User: The target is a DUF3211 domain-containing protein from Acidianus: MLIVDEIPIKLYGNEIKIFADPEFLLPNLLGGEMVKVDGKEFTAQIPMRGGGAMIAFGSIMVSSNSVTYFIDIAGYGKGKGGKIKLTLNSSIIRIEIDMKLPIEILNAGVIKGKVKDFKTKIEELLRQERIRRKL

The starting nanobody, numbered sequentially along its chain, is: QVQLVESGGGLVQAGGSLRLSCAASRSIFRTYDMGWYRQAPGKQRELVADISRVGVPLYADSVKGRFTIARDNAKNTAYLQMNSLKPEDTAVYYCNAERPYGEPRNLWGQGTQVTVSS

Here is the predicted structure of the unmutated complex.
Amino acid sequence: MLIVDEIPIKLYGNEIKIFADPEFLLPNLLGGEMVKVDGKEFTAQIPMRGGGAMIAFGSIMVSSNSVTYFIDIAGYGKGKGGKIKLTLNSSIIRIEIDMKLPIEILNAGVIKGKVKDFKTKIEELLRQERIRRKL
Amino acid sequence: QVQLVESGGGLVQAGGSLRLSCAASRSIFRTYDMGWYRQAPGKQRELVADISRVGVPLYADSVKGRFTIARDNAKNTAYLQMNSLKPEDTAVYYCNAERPYGEPRNLWGQGTQVTVSS
């Protein structure tokens, strides 16, 4: 599935550092309970529909104005996960989600709902993170 | 516990270069953002450069284009390459390790003197 959305928002130039942190992005976007970070690699628990969690693991690629999360799911074939890309400029966050997750875990409707929730909260979340990180 | 040890400070002529190193004592180095602050006599400590645990750098305007921060997670070490040094860069430089989640959240090195002569 492919979901593309844009968030009109004022950015000050340091937010790529915040979005490139999987301990910030993944819980606030996908609702994971635990994130482990080792350099550009991460492991997370993502809640499933009907209870429990699955193990997601992956890596991060960062450019000057974008971050891409490459995600695989433990127990599924290679390339069955997907990617999440955020592109930033001074007035907009663009979110691209391209994932082939099982319907019982996450579907397009659930992901669109999570993106909608993220859009309503992101301005305050960034304000708090800039304070926490003294940015 | 993580302990930070700076090295590489010293005396250099204006226009010269120095490379500072900050070695951490433990493998959990990868969980920290690494940074360099400096303090000149009579001034407040100020951020020079910071590099996130995923490798995203940030620089003070006064050092952009002259200084480069890097990290080597295999060696648990952060580096500050300082080029085109000016007398105004004279200060004690402190390594900092900070993470937004988990404890200890904030660690400091002992400092290393950098002196730039005209």

Where does it sit?

Model: On a charged patch of helices, strands and loops. Binder Arg30 pairs with target Asp38, Asp33 and Asp50 with target Lys17, and Arg53 with target Asp21 and Glu23. Binder Val54 and Val56 cover target Ala20, Ile60 and Val62, while CDR3 lies against target Arg132 and Arg133. These structures and all binding outcomes are predicted, not measured.

User: Binder Asp33, in CDR1, forms a salt bridge with target Lys17. True or false: Asp33 to Glu strengthens binding.

Model: False; predicted binding gets much weaker, and no reliable pose emerges. The charge is unchanged, so the extra length probably misplaces the carboxylate.

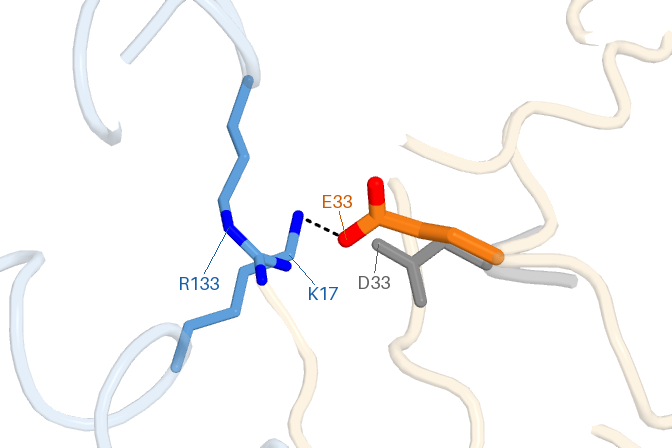
Asp33 to Glu near target Lys17 and Arg133, with the old side chain gray, the new orange and target residues blue. These views use one predicted model apiece and draw its polar contacts as dashes; only those that persist from model to model count as bonds in the text.

User: Binder Tyr101, in CDR3, rests against target Glu23 and Arg132 and hydrogen-bonds to target Glu129. What is expected of Tyr101 to Lys?

Model: Binding is likely impaired, and the pose is uncertain. Lysine could complement the acids, but presumably cannot replace the ring's broad surface.

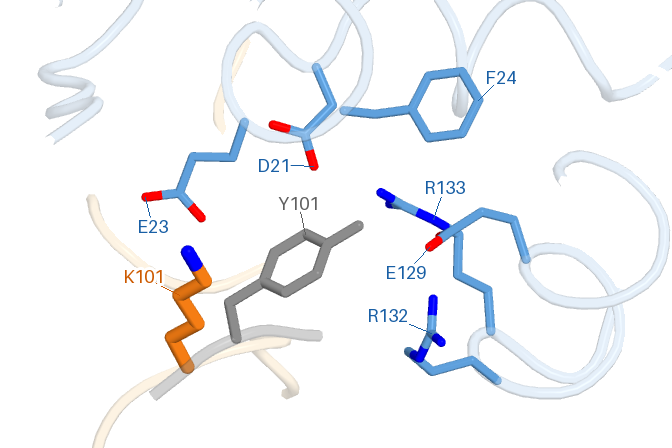
Tyr101 to Lys near target Glu23, Glu129 and Arg132.

User: Binder Asp50, in CDR2, also pairs with target Lys17. Would Asp50 to Glu bind better or worse?

Model: Worse, by prediction, with no dependable placement. Both acids around this lysine seem to work best when short.

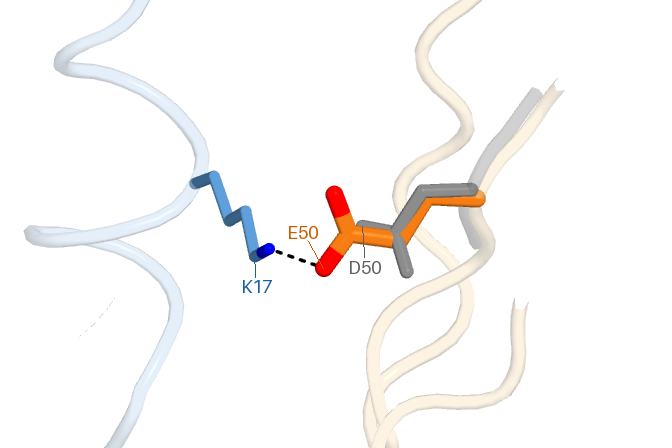
Asp50 to Glu beside target Lys17.

User: Binder Pro100 lies against target Arg132 and Arg133. True or false: Pro100 to Gln strengthens binding.

Model: False; computed binding weakens sharply, leaving the pose unresolved. Proline's rigidity may help shape CDR3.

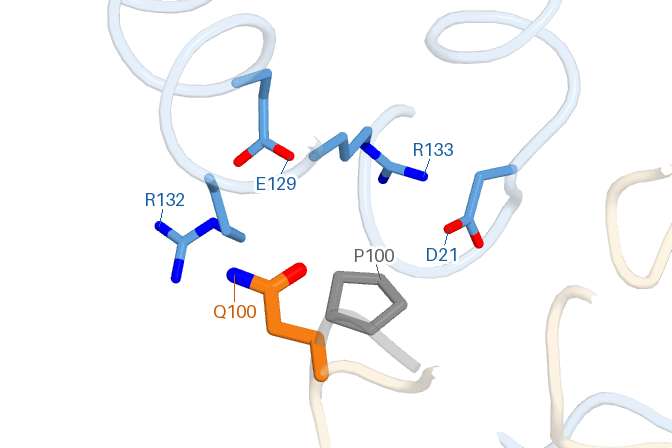
Pro100 to Gln, overlaid on the earlier pose, near target Arg132 and Arg133.

User: Binder Arg53 bridges target Asp21 and Glu23 and touches target Val37. What should Arg53 to Tyr do?

Model: It likely impairs binding severely. No convincing pose emerges, plausibly because a neutral ring cannot form those salt bridges.

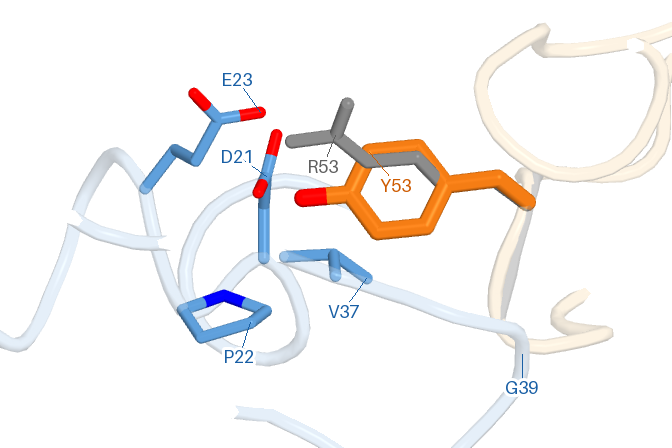
Arg53 to Tyr, overlaid on the earlier pose, near target Asp21, Glu23 and Val37.

User: Binder Pro104, in CDR3, has no lasting target contact. Would Pro104 to Ile bind better or worse?

Model: Better, as modelled, so this variant becomes the working design. Ile104 has no regular partner either, but binder Arg99 now pairs with target Glu23, Val54 meets target Lys40, and Arg30 forms a backbone-to-backbone hydrogen bond with target Gly39. Removing this proline may let the loop settle differently.

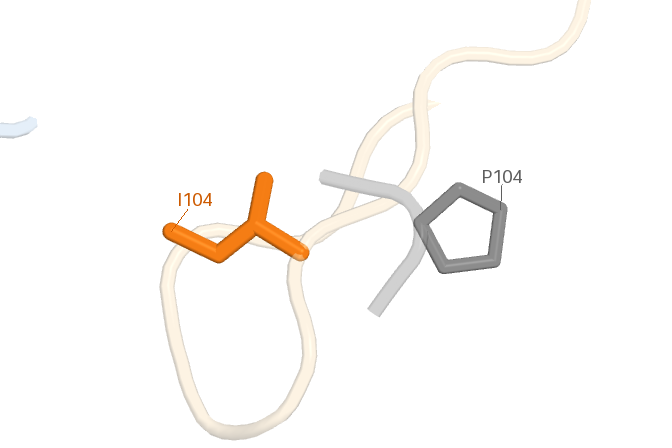
Pro104 to Ile, with no target residue close enough to draw.

User: Binder Pro100 sits against target Arg132 and Arg133. True or false: Pro100 to Tyr strengthens binding.

Model: False; predicted binding gets weaker. Tyr100 keeps both contacts and adds a backbone hydrogen bond to target Arg132, but binder Arg99 loses target Glu23. A change in loop shape may outweigh the new bond.

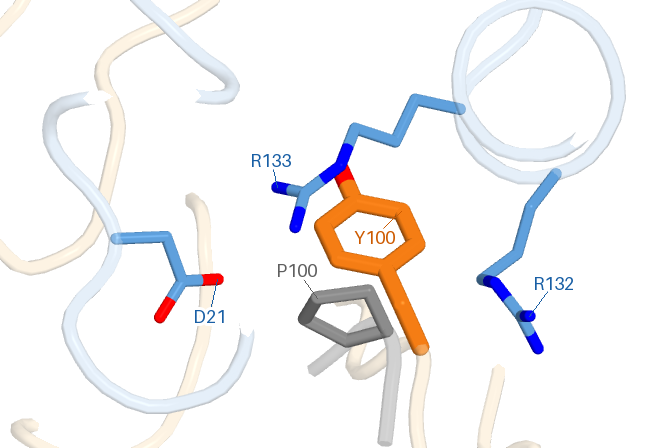
Pro100 to Tyr near target Asp21, Arg132 and Arg133.

User: Binder Leu58, in CDR2, grazes target Asn14 and Leu135, and binder Arg99 pairs with target Glu23. What is expected of Leu58 to Asp with Arg99 to Trp?

Model: Binding is likely much poorer, with no trustworthy pose. Losing the salt bridge or adding a charge in CDR2 could be responsible; the two cannot be separated here.

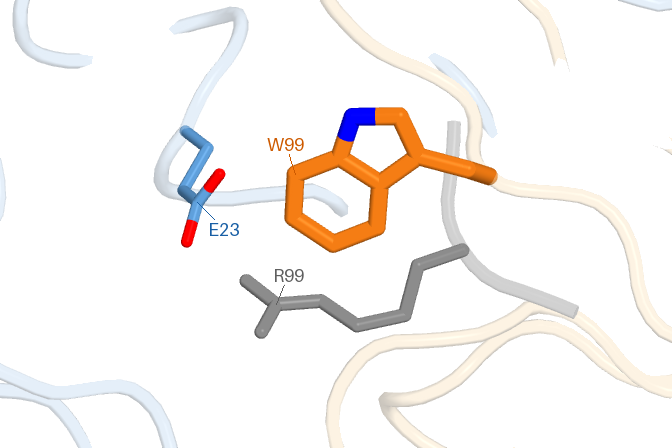
Arg99 to Trp beside target Glu23.

User: Binder Pro100 touches target Arg132 and Arg133, while binder Gly102 has no consistent contact. Would Pro100 to Tyr with Gly102 to Pro bind better or worse?

Model: Better in the prediction, and both substitutions join the working design. Tyr100 touches target Arg133 and makes a backbone hydrogen bond to target Arg132, while Pro102 finds no stable partner. Target Arg132 also gains packing from binder Ile104 and a hydrogen bond from binder Tyr101, which loses one to target Arg133. Binder Asp33's bridge to target Lys17 reappears, while Arg99's to target Glu23 goes.

Since Tyr100 alone hurts, Pro102 makes the difference in this pairing, perhaps by restoring loop stiffness.

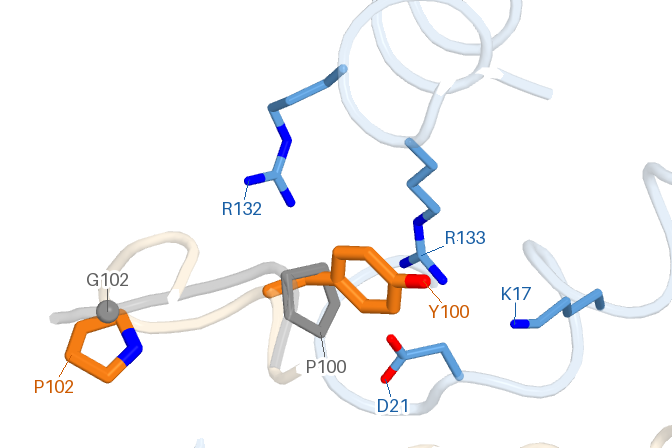
Pro100 to Tyr and Gly102 to Pro near target Arg132 and Arg133.

User: Binder Tyr101 now touches target Glu23 and hydrogen-bonds to target Glu129 and Arg132. True or false: Tyr101 to Gln strengthens binding.

Model: False; modelled binding gets far weaker, without a settled pose. As with lysine, a flexible polar chain seems a poor replacement for the ring and its hydroxyl.

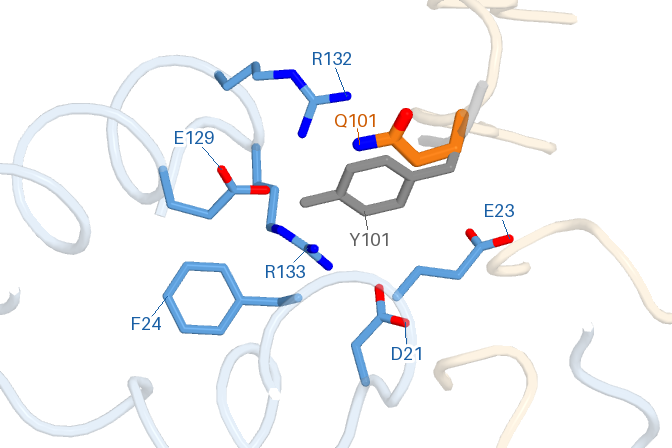
Tyr101 to Gln near target Glu23, Phe24, Glu129 and Arg132.

User: Binder Glu103, in CDR3, makes no persistent contact. What is the outlook for Glu103 to Arg?

Model: Binding is likely improved, and the working design takes on Arg103. It has no lasting contact itself, but binder Val54 gains target Ile60 and Val62, and binder Arg99 recovers target Glu23. The benefit looks indirect, possibly through loop shape or overall charge.

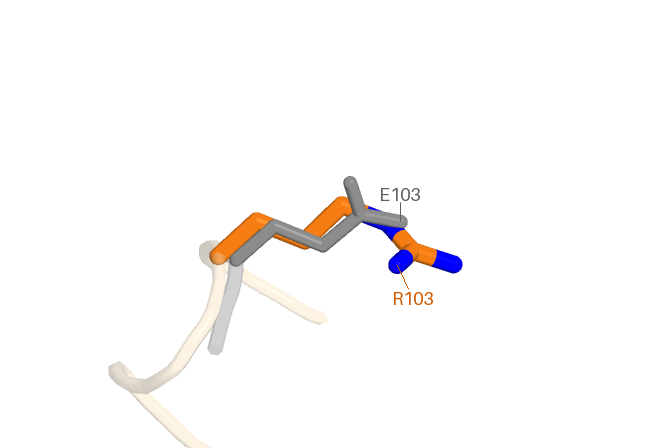
Glu103 to Arg, with no target residue close enough to draw.

User: Binder Asn106, also in CDR3, has no regular target partner. Would Asn106 to Gln bind better or worse?

Model: Worse, as computed. Gln106 gains no partner, and binder Val54 loses target Ile60 and Val62. The contacts do not explain this distant effect.

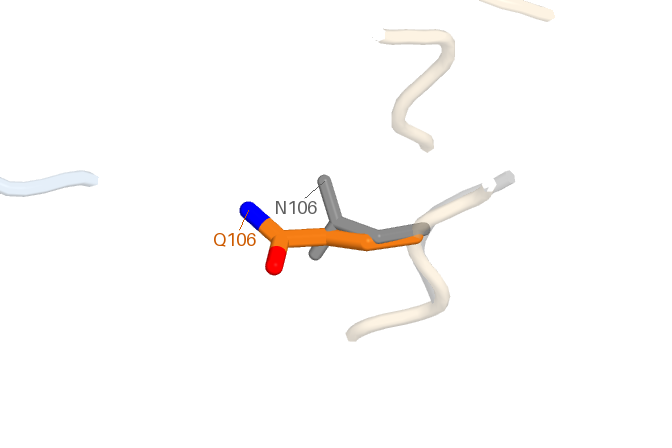
Asn106 to Gln, with no target residue close enough to draw.

User: Binder Arg53 now pairs with target Asp21 and touches target Val37 and Gly39; binder Ile104 leans on target Arg132. True or false: Arg53 to Tyr with Ile104 to Leu strengthens binding.

Model: False; predicted binding drops steeply. Tyr53 keeps those neighbors but trades the salt bridge for a hydrogen bond, and Leu104 loses hold of the target. Binder Arg99 loses target Glu23, and Val54 swaps target Val62 for target Ala20. Either substitution could contribute.

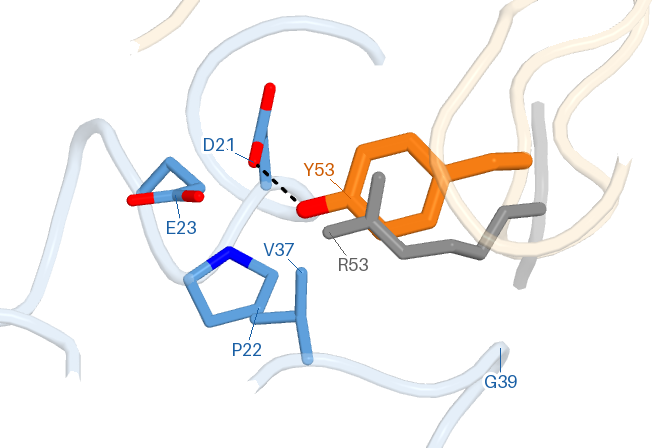
Arg53 to Tyr in the double variant, near target Asp21, Val37 and Gly39.

User: Starting from those same Arg53 contacts, what is expected of Arg53 to Tyr alone?

Model: Binding is likely impaired, though less severely. Tyr53 again hydrogen-bonds to target Asp21, and the changes at binder Arg99 and Val54 recur. Binder Ser52 gains target Lys17, while Tyr101 loses target Phe24. This acidic patch appears to prefer arginine, and Leu104 probably adds to the double variant's loss.

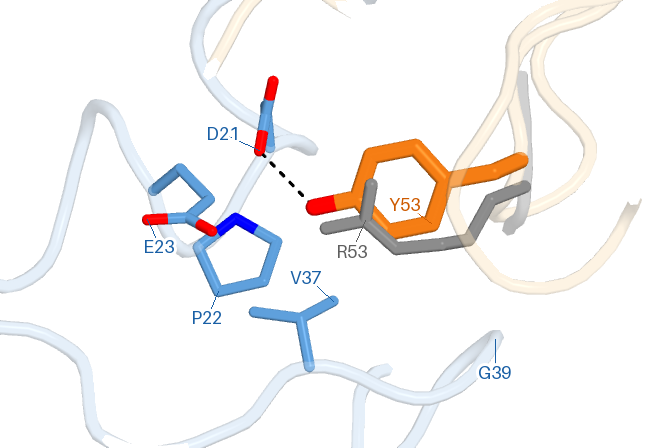
Arg53 to Tyr near target Asp21, Glu23, Val37 and Gly39.

User: Binder Val54 nestles against target Lys40, Ile60 and Val62, and binder Leu58 now touches target Lys17. Would Val54 to Phe with Leu58 to Gln bind better or worse?

Model: Far worse, by prediction, with no reliable placement. Phenylalanine may crowd the valine's niche, or glutamine may cover the lysine's carbon chain poorly; neither is tested alone.

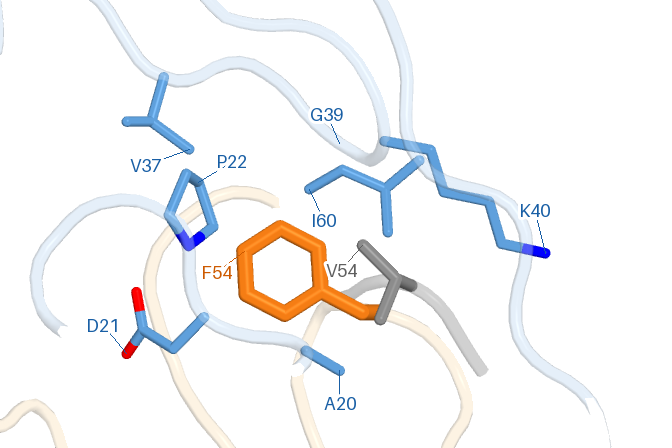
Val54 to Phe near target Ala20, Lys40 and Ile60.

User: Which design comes out best, and what does this target want?

Model: The best carries Pro100 to Tyr, Gly102 to Pro, Glu103 to Arg and Pro104 to Ile. It is predicted to bind far better than the start, with a confidently modelled interface.

Its sequence is: QVQLVESGGGLVQAGGSLRLSCAASRSIFRTYDMGWYRQAPGKQRELVADISRVGVPLYADSVKGRFTIARDNAKNTAYLQMNSLKPEDTAVYYCNAERYYPRIRNLWGQGTQVTVSS

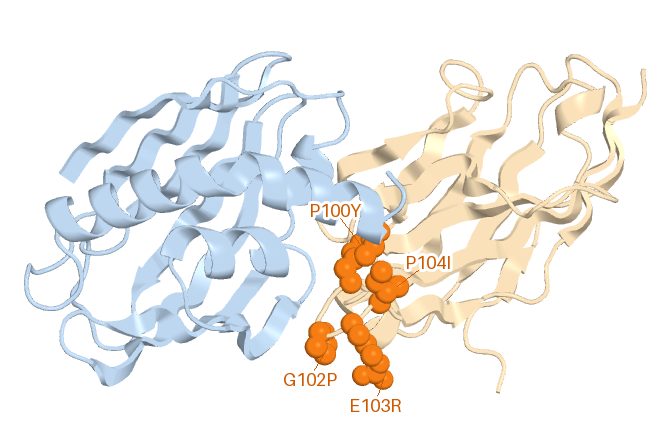
The final complex, target pale blue and binder pale orange, with side chains that differ from the start as orange spheres.

The predictions favor matched charges with the proper reach: short binder aspartates at 33 and 50 for target Lys17, and binder arginines at 30, 53 and 99 for target Asp38, Asp21 and Glu23, respectively. They favor binder Tyr101, whose ring and hydroxyl suit target Glu23, Phe24, Glu129 and Arg132. Binder Val54, Val56 and Leu58 supply compact nonpolar packing around target Lys17, Ile60 and Val62, though these three, like binder Arg30 and Arg99, are never varied alone.

The predicted gains come from CDR3, largely indirectly: Ile104, Arg103, and Tyr100 when accompanied by Pro102. The predictions argue against lengthening the aspartates or Asn106, putting tyrosine at 53, replacing Tyr101 with a flexible polar chain, or removing Pro100 without a proline at 102.